Mutating an antibody Fv against a fish RGS domain-containing protein

The target is an RGS domain-containing protein from ray-finned fish (Actinopterygii).

Target sequence: MESENSLEVPERSGRPTPHEAQEWGRSLEALLSHHNGIQAFRSFLRSEFSEENIEFWVACQDYRATKSAAKVVPKARKIYSEYISIQAPKEINLDSQTREAITHSLAHPTMCCFNAAQRRVYSLMEKDSYPRFLKSQMYQDLIGSGQR

Starting Fv, numbered sequentially along each chain: VH: DVQLQESGPSLVKPSQTLSLTCSVTGDSVGSGLWSWIRKFPGNRLEYMGYVKSTGRTHYNPSLKSRISITRDTSKNQYYLDLNSVTTEDTATYYCANTQKKYWGQGTLVTVSA VL: DIVLTQSPATLSVTPGNSVSLSCRASQSVNNYLHWYQQKSHESPRLLIKYASTLESGIPSRFRGRGRGTRFRLSINSVETEDFGMYFCQQSETRTSTFGGGTKLEIK

In silico complex, binder last:
């Protein structure tokens, strides 16, 4: 009766099929185009204390998709204080020139003010973390390497 | 298999700098996260800090500015420097990989006049 | 810092019997709790990762469970090779912390 009456509320949004997880292996772009891919990759980055990279990337995607002009400045400032400022709680690895450009733009942020930083973080994930994720037990389990 | 090996002095005088090397085979220190942990007499373990693939570090606040963790990817080694040691720094020092599945054998460092 | 309190400090058991070791965290560590065994003159050996995932090569008589602040390591039918120290470790924070250990000894 428990299995019939169990309202299992997953701790995370849905579980990907093995086919969906296999598509993530085609490119980092494929991985990041799917909510479950982002969540799996974030979990992997968390094990290396590098989750700021994917969290920043996602925040930048949300920022560029902002439809309300009233929300642009608050979001830009939140991203800056969380990821960009020197000694930010989740400071990403930026050169001083890129950080200064963002700092200068913060009074009147444009929709593209984080783009250079976002590209640097994406490149880091693509050449460093993403290959390790594909080799991880976490990913291998998701693609159905069930004959462990 | 990943293998780690600590090396360095077994005896250090108070106020000096303790310097250890971790030599790694079977994986790259330029990828992932690489840690130093120590075990005091009495079986207390303390996490000291790490260096990540980007070169960024994190240090246990209890070690304040006394600690430095660096790496040399061409030698596939990473290092611990602990400044201004006291007898309270006497411990067995371990290096460990990202998941802490692989540890070095440990090296006992005694801080004594 | 997150404090991990292990109990009991010492656990005496006759081989063949089962035991359960406790680790309690001062605040939630979600499932970022790991178990290690350390025998005399050896390095720590990872047994359980993420509260309940058995590390490859570890006998299935080891089982971890828990989430949040309360965790247990169970050893079903203790074997003579199992005696030694057991530590829990949290990785919820960048400054990881370890419990004080439980010594498992022959009764």
């Amino acid at each position: 009766m428990e299995s019939e009456n169990s309202l299992e509320v997953p701790e995370r949004s849905g579980r990907p099929t093995p086919h969906e997880a296999q598509e993530w292996g085609r490119s980092l772009e494929a991985l990041l185009s799917h909510h479950n891919g982002i969540q799996a990759f974030r979990s992997f980055l968390r094990s290396e204390f590098s989750e700021e990279n994917i969290e920043f990337w996602v925040a930048c995607q949300d920022y560029r998709a902002t439809k309300s002009a009233a929300k642009v400045v608050p979001k830009a400032r939140k991203i800056y204080s969380e990821y960009i400022s020197i000694q930010a709680p989740k400071e990403i690895n930026l050169d001083s020139q890129t950080r200064e450009a963002i700092t200068h733009s913060l009074a009147h942020p444009t929709m593209c003010c984080f783009n250079a930083a976002q590209r640097r973080v994406y490149s880091l994930m693509e050449k460093d973390s993403y290959p390790r994720f594909l080799k991880s037990q976490m990913y291998q389990d998701l693609i159905g390497s069930g004959q462990r | 298999d990943v293998q780690l090996q600590e090396s360095g002095p077994s005896l250090v005088k108070p106020s000096q700098t303790l310097s250890l090397t971790c030599s790694v085979t079977g994986d790259s220190v330029g990828s992932g996260l690489w840690s130093w942990i120590r075990k005091f007499p009495g079986n207390r373990l303390e996490y000291m800090g790490y260096v990540k693939s980007t070169g960024r570090t994190h240090y246990n606040p209890s070690l304040k500015s006394r600690i430095s963790i660096t790496r040399d990817t061409s030698k596939n080694q990473y290092y611990l420097d602990l400044n201004s040691v006291t007898t309270e720094d006497t411990a067995t020092y371990y290096c460990a990989n990202t998941q802490k599945k692989y540890w070095g054998q440990g090296t006992l460092v005694t801080v004594s006049a | 810092d997150i404090v991990l309190t292990q109990s009991p400090a010492t656990l005496s058991v006759t081989p063949g019997n089962s035991v359960s070791l406790s680790c309690r965290a001062s605040q939630s560590v979600n499932n970022y709790l790991h178990w290690y065994q350390q025998k005399s003159h050896e390095s720590p050996r990872l047994l359980i990762k993420y509260a309940s995932t058995l590390e490859s090569g570890i006998p299935s008589r080891f089982r971890g469970r828990g989430r949040g602040t309360r965790f247990r390591l169970s050893i079903n039918s203790v074997e003579t090779e199992d005696f030694g120290m057991y530590f829990c470790q949290q990785s919820e924070t960048r400054t990881s912390t370890f419990g004080g250990g439980t010594k498992l000894e022959i009764k």

The structures and binding effects described here may be plausible, but all are computed and none is measured.

1. Q: Light-chain Y32 rests against target R46, while light-chain S91 grazes target R46 and F49, and light-chain T93 grazes F49. What do Y32→W, S91→D and T93→N do together? A: Predicted affinity decreases, so the starting design remains the incumbent. The variant cannot be placed reliably on the target, which leaves the cause open.

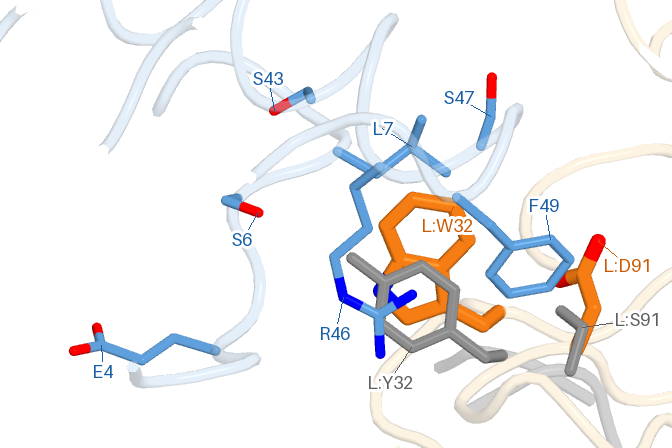
Light-chain Y32→W and S91→D near target R46, S47 and F49, with old side chains gray, new ones orange and target residues blue. The close-ups each come from a single predicted structure, whose polar contacts are dashed; the discussion ignores those that don't recur across predictions.

2. Q: Heavy-chain R56 in CDR-H2 lies against target E91, forms a salt bridge with it and hydrogen-bonds to the target backbone at E91 and I92. How does R56→K fare? A: Predicted affinity is about unchanged, and the incumbent stays. Lysine keeps only the bond to the E91 backbone, suggesting that arginine's other contacts add little.

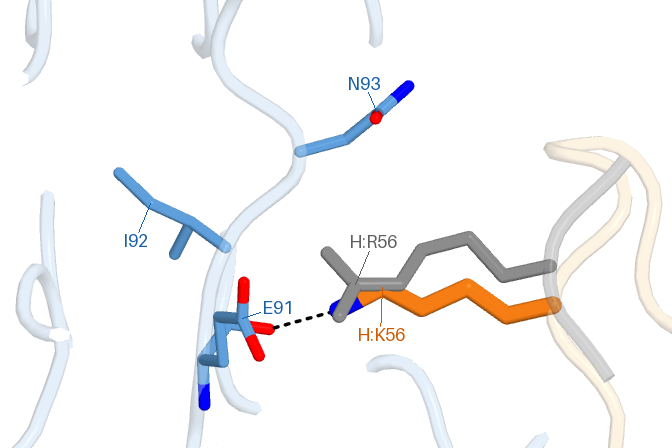
Heavy-chain R56→K beside target E91, I92 and N93.

3. Q: Heavy-chain S31 sits against target R132, and heavy-chain T54 brushes target N93 and L124. What follows from S31→D with T54→S? A: The modelled interaction gets much weaker. Aspartate might seem a natural partner for R132, but target D128 is nearby and could repel it. With two mutations and no dependable pose, that is only a guess.

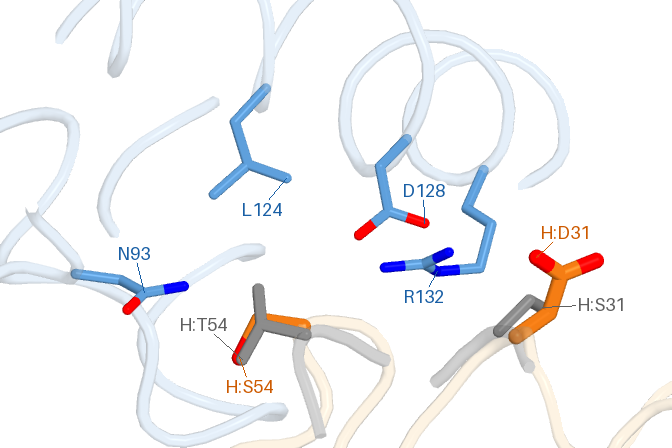
Heavy-chain S31→D and T54→S, laid onto the earlier pose, with target N93, L124, D128 and R132.

4. Q: Heavy-chain K100 in CDR-H3 has no consistent contact with the target. What does K100→A do? A: Predicted affinity increases, and this variant becomes the incumbent. Alanine makes no steady contact either, but heavy-chain Q99 now meets target S47, and the backbone of light-chain S91 hydrogen-bonds to target R46. The effect seems indirect, perhaps because the loops settle differently without the long, charged side chain.

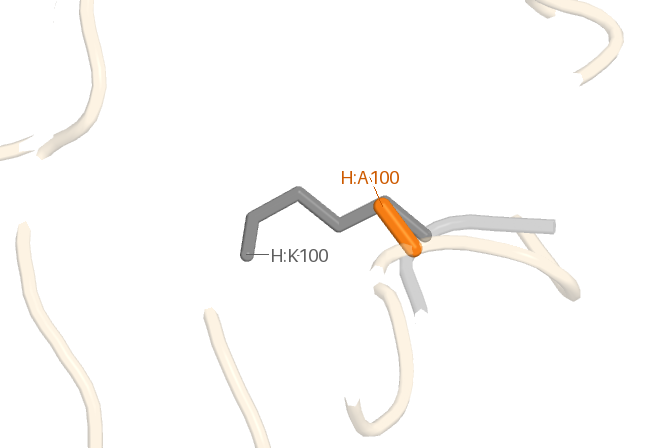
Heavy-chain K100→A, with no target residue near enough to draw.

5. Q: Heavy-chain Y50 packs against target F49. What happens with Y50→K? A: Predicted affinity decreases sharply. No reliable pose emerges, but a flexible, charged lysine is probably a poor substitute for an aromatic ring beside a nonpolar phenylalanine.

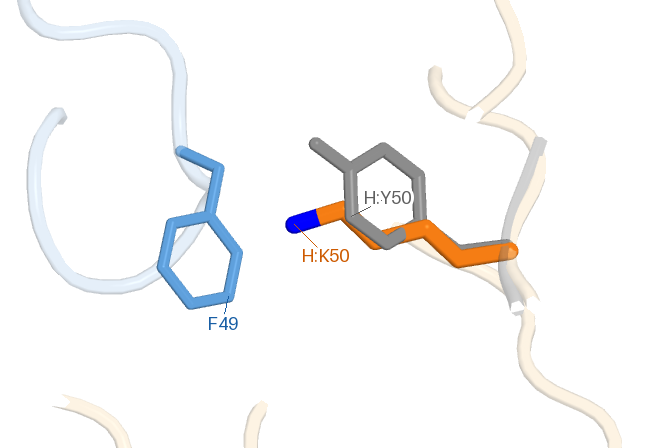
Heavy-chain Y50→K, laid onto the earlier pose, beside target F49.

6. Q: Heavy-chain L33 in CDR-H1 leans on target E48 and F49. What is the effect of L33→A? A: The modelled interaction gets weaker. Alanine reaches only E48, and the pose shifts. Heavy-chain K52 and T98 move against F49, while light-chain R94 leaves it and light-chain S91 loses its bond to target R46. Leucine's bulk likely helps seat F49.

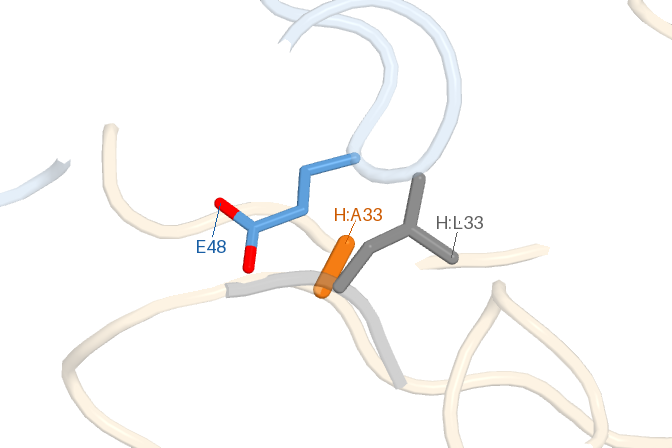
Heavy-chain L33→A near target E48, with the old binder laid onto the new pose.

7. Q: Heavy-chain R56 now touches target N93 and E91, keeping its salt bridge, while light-chain S96 in CDR-L3 has no steady partner. What comes of R56→K with S96→V? A: The modelled interaction gets stronger, and both mutations join the incumbent. Lysine only skims E91, but valine adds nonpolar contact with target F49. Since R56→K alone made little difference earlier, valine is the likelier cause.

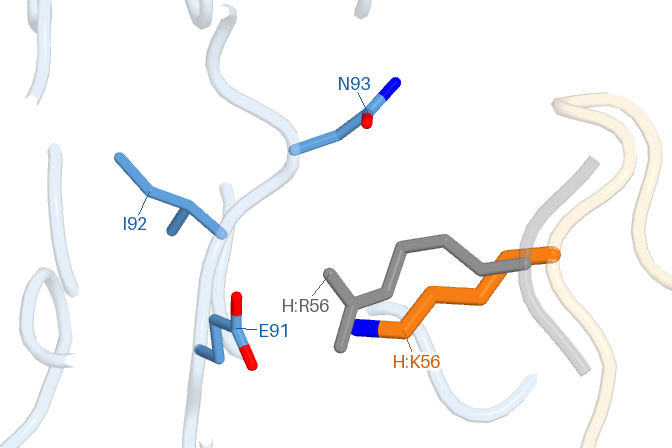
Heavy-chain R56→K with target E91, I92 and N93.

8. Q: Heavy-chain K52 hydrogen-bonds to target S50 and the F49 backbone and pairs with target E52. Light-chain S91 and E92 bond to target R46 through their backbones, and E92 adds a salt bridge. How do K52→R, S91→N and E92→S fare? A: There is a large decrease in predicted affinity. Arginine keeps the links to F49 and E52 but touches S50 without bonding to it. Asparagine loses the bond to R46, and serine keeps only the backbone bond. A looser hold on R46 is a plausible cause, though no mutation is isolated.

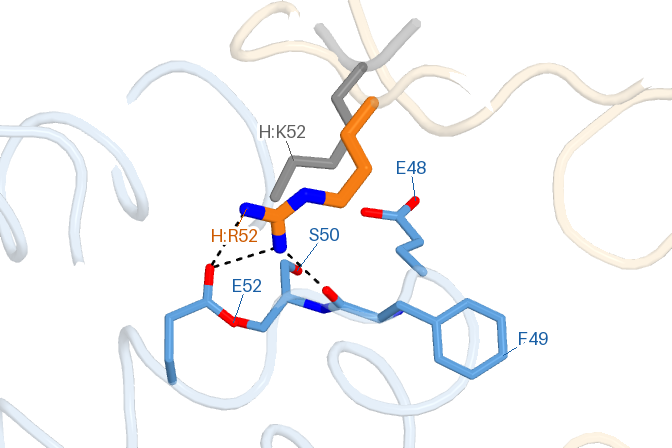
Heavy-chain K52→R among target E48, F49, S50 and E52.

9. Q: Heavy-chain G32 scarcely reaches target E48 and R132, and heavy-chain S53 hydrogen-bonds to target D128 and R132. What do G32→L and S53→N bring? A: The modelled interaction becomes far weaker. Leucine presses against E48 and R132, but asparagine loses serine's bonds, and heavy-chain S31 also stops bonding to R132. The added bulk may disrupt a polar network suited to small residues.

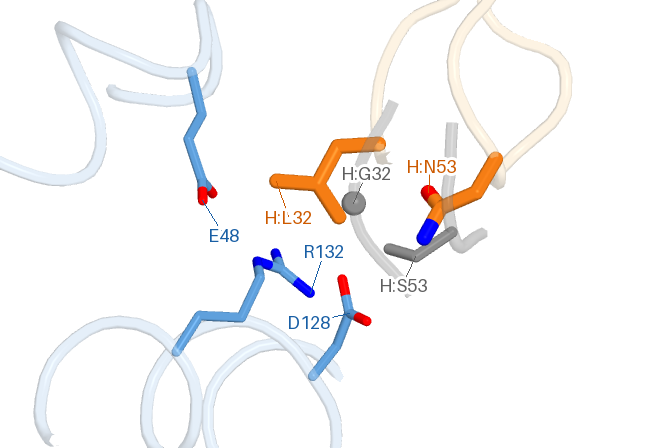
Heavy-chain S53→N and G32→L near target E48, D128 and R132.

10. Q: Heavy-chain T98 lightly touches target S47 and E48. What results from T98→S? A: Predicted affinity holds about level, and the incumbent is kept. Serine makes the same glancing contacts, and heavy-chain T54 gains one with target N93. Threonine's methyl group appears dispensable.

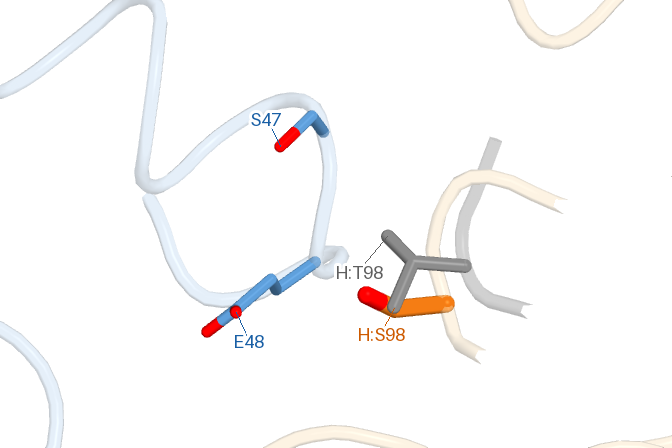
Heavy-chain T98→S beside target S47 and E48.

11. Q: Light-chain E92 holds target R46 by a salt bridge and a backbone hydrogen bond. What does E92→D do? A: The modelled interaction is about as strong as before, and the incumbent stands. Aspartate preserves both links, although light-chain S91 loses its bond to R46. Charge seems to matter more here than length.

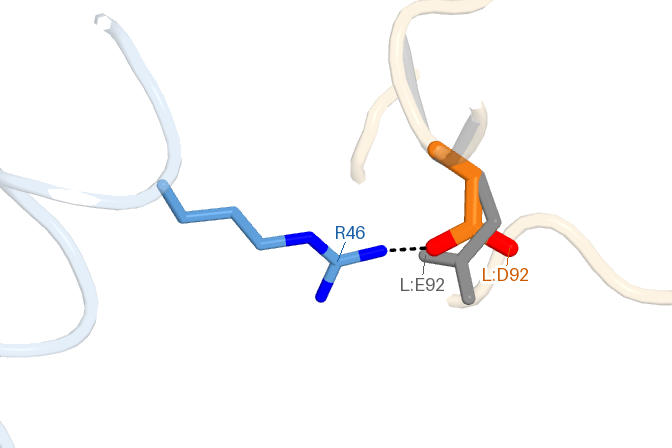
Light-chain E92→D beside target R46, with the old binder laid onto the new pose.

12. Q: Heavy-chain Y50 lies against target F49, which light-chain T93 grazes, and heavy-chain T98 skims target S47 and E48. What follows from Y50→V, T98→Q and T93→V? A: Predicted affinity decreases greatly, and no trustworthy pose is found. Loss of the aromatic ring would fit the result of Y50→K, but the other mutations may contribute.

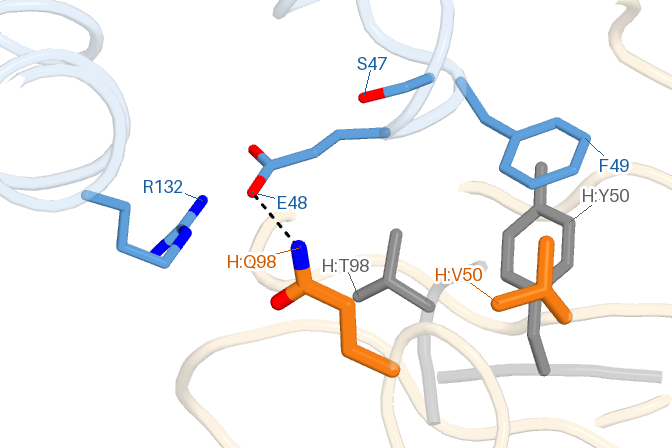
Heavy-chain T98→Q and Y50→V with target S47, E48, F49 and R132.

13. Q: Heavy-chain T54 contacts target L124, and light-chain E92 pairs with target R46. Light-chain R94 lies along target F49, bonds to its backbone and forms a salt bridge with target E52. How do T54→S, E92→Y and R94→M fare? A: The modelled interaction gets much weaker. Serine leaves L124, tyrosine keeps only the backbone bond to R46, and methionine hardly reaches F49. In the shifted pose, light-chain Y32 gains a bond to R46, while light-chain S91 and heavy-chain K52 lose theirs to target R46 and S50, respectively. The missing salt bridges are likely causes, though the mutations cannot be separated.

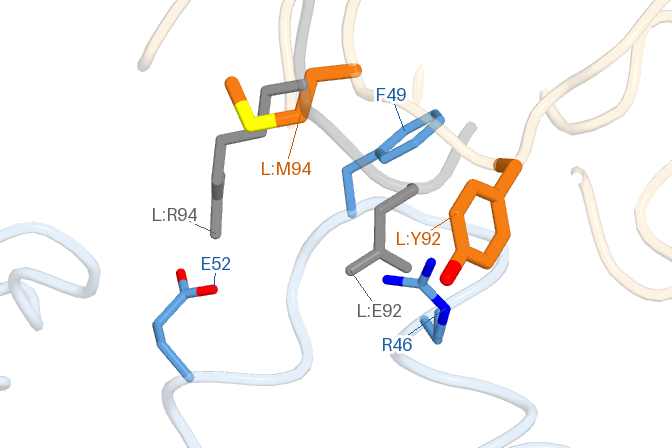
Light-chain R94→M and E92→Y near target R46, F49 and E52.

14. Q: Light-chain N30 has no steady target contact, and light-chain V96 touches target F49. What happens with N30→S and V96→A? A: Predicted affinity decreases. Neither new residue makes a lasting contact. Alanine, like the original serine, seems too small to pack against F49, though N30→S cannot be excluded as a cause.

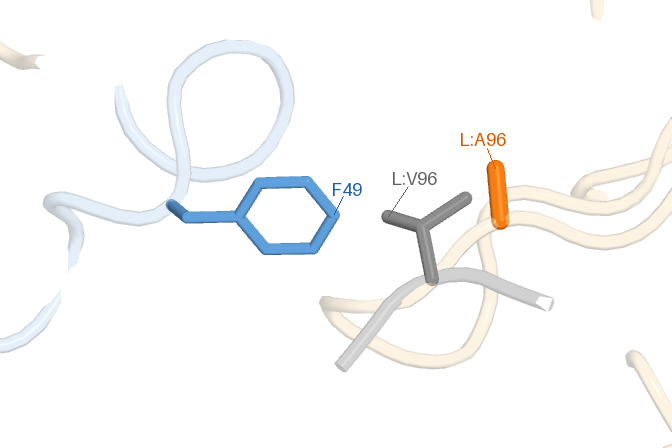
Light-chain V96→A beside target F49.

15. Q: Heavy-chain S31 touches and hydrogen-bonds to target R132, heavy-chain T98 brushes target S47 and E48, and light-chain Y32 rests on target R46. What do S31→F, T98→S and Y32→F do? A: Predicted affinity increases, making this variant the incumbent. Heavy-chain F31 lies against target K127 and D128, while the other two keep their predecessors' contacts. The heavy-chain G32 backbone now bonds to D128, and heavy-chain T54 meets target N93. T98→S was neutral alone, so the new packing by F31 is a plausible source, although Y32→F may share the credit.

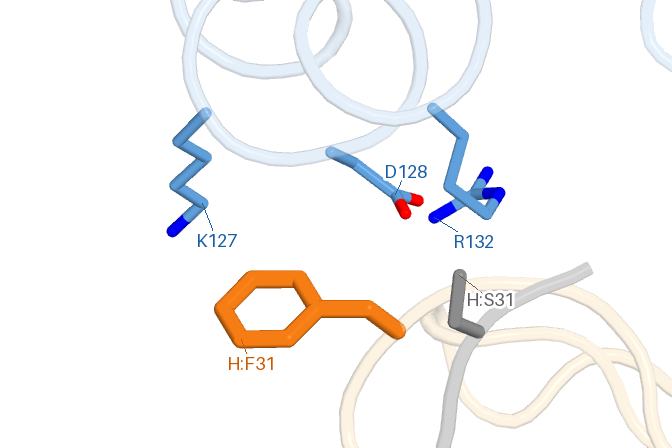
Heavy-chain S31→F with target K127, D128 and R132.

Variant 15 is the best overall, carrying heavy-chain S31→F, R56→K, T98→S and K100→A with light-chain Y32→F and S96→V. Its predicted affinity is far higher than the starting design's, and its interface is modelled with moderate confidence.

Final sequence: VH: DVQLQESGPSLVKPSQTLSLTCSVTGDSVGFGLWSWIRKFPGNRLEYMGYVKSTGKTHYNPSLKSRISITRDTSKNQYYLDLNSVTTEDTATYYCANSQAKYWGQGTLVTVSA VL: DIVLTQSPATLSVTPGNSVSLSCRASQSVNNFLHWYQQKSHESPRLLIKYASTLESGIPSRFRGRGRGTRFRLSINSVETEDFGMYFCQQSETRTVTFGGGTKLEIK

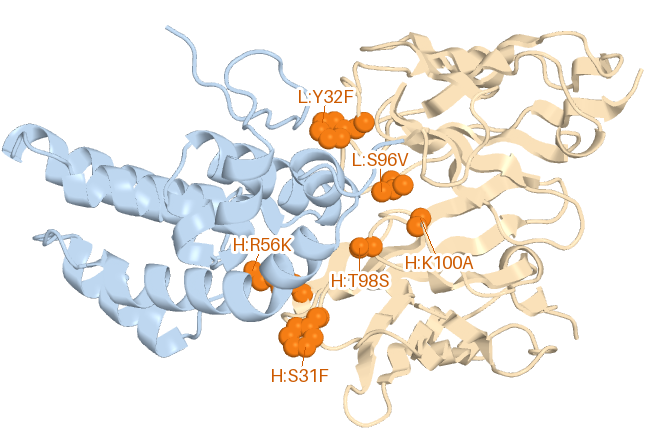
The final complex, with the target pale blue, the binder pale orange and side chains that differ from the start as orange spheres.

The predictions favor surrounding target F49 with an aromatic ring at heavy-chain 50 and branched nonpolar side chains at heavy-chain 33 and light-chain 96. Around that core they favor complementary charges: heavy-chain K52 and light-chain R94 for target E52, and an acid of either length at light-chain 92 for target R46, with a ring such as light-chain F32 alongside. Near target K127 and D128, they favor phenylalanine at heavy-chain 31 with small hydrogen-bonding residues at heavy-chain 32 and 53. Heavy-chain 56 and 98 tolerate conservative swaps, and alanine is preferred to lysine at heavy-chain 100. The predictions argue against replacing heavy-chain Y50 with lysine or shrinking the nonpolar side chains around F49. Judging only from combined mutations, they also disfavor removing the light-chain salt bridges or crowding target D128 and R132.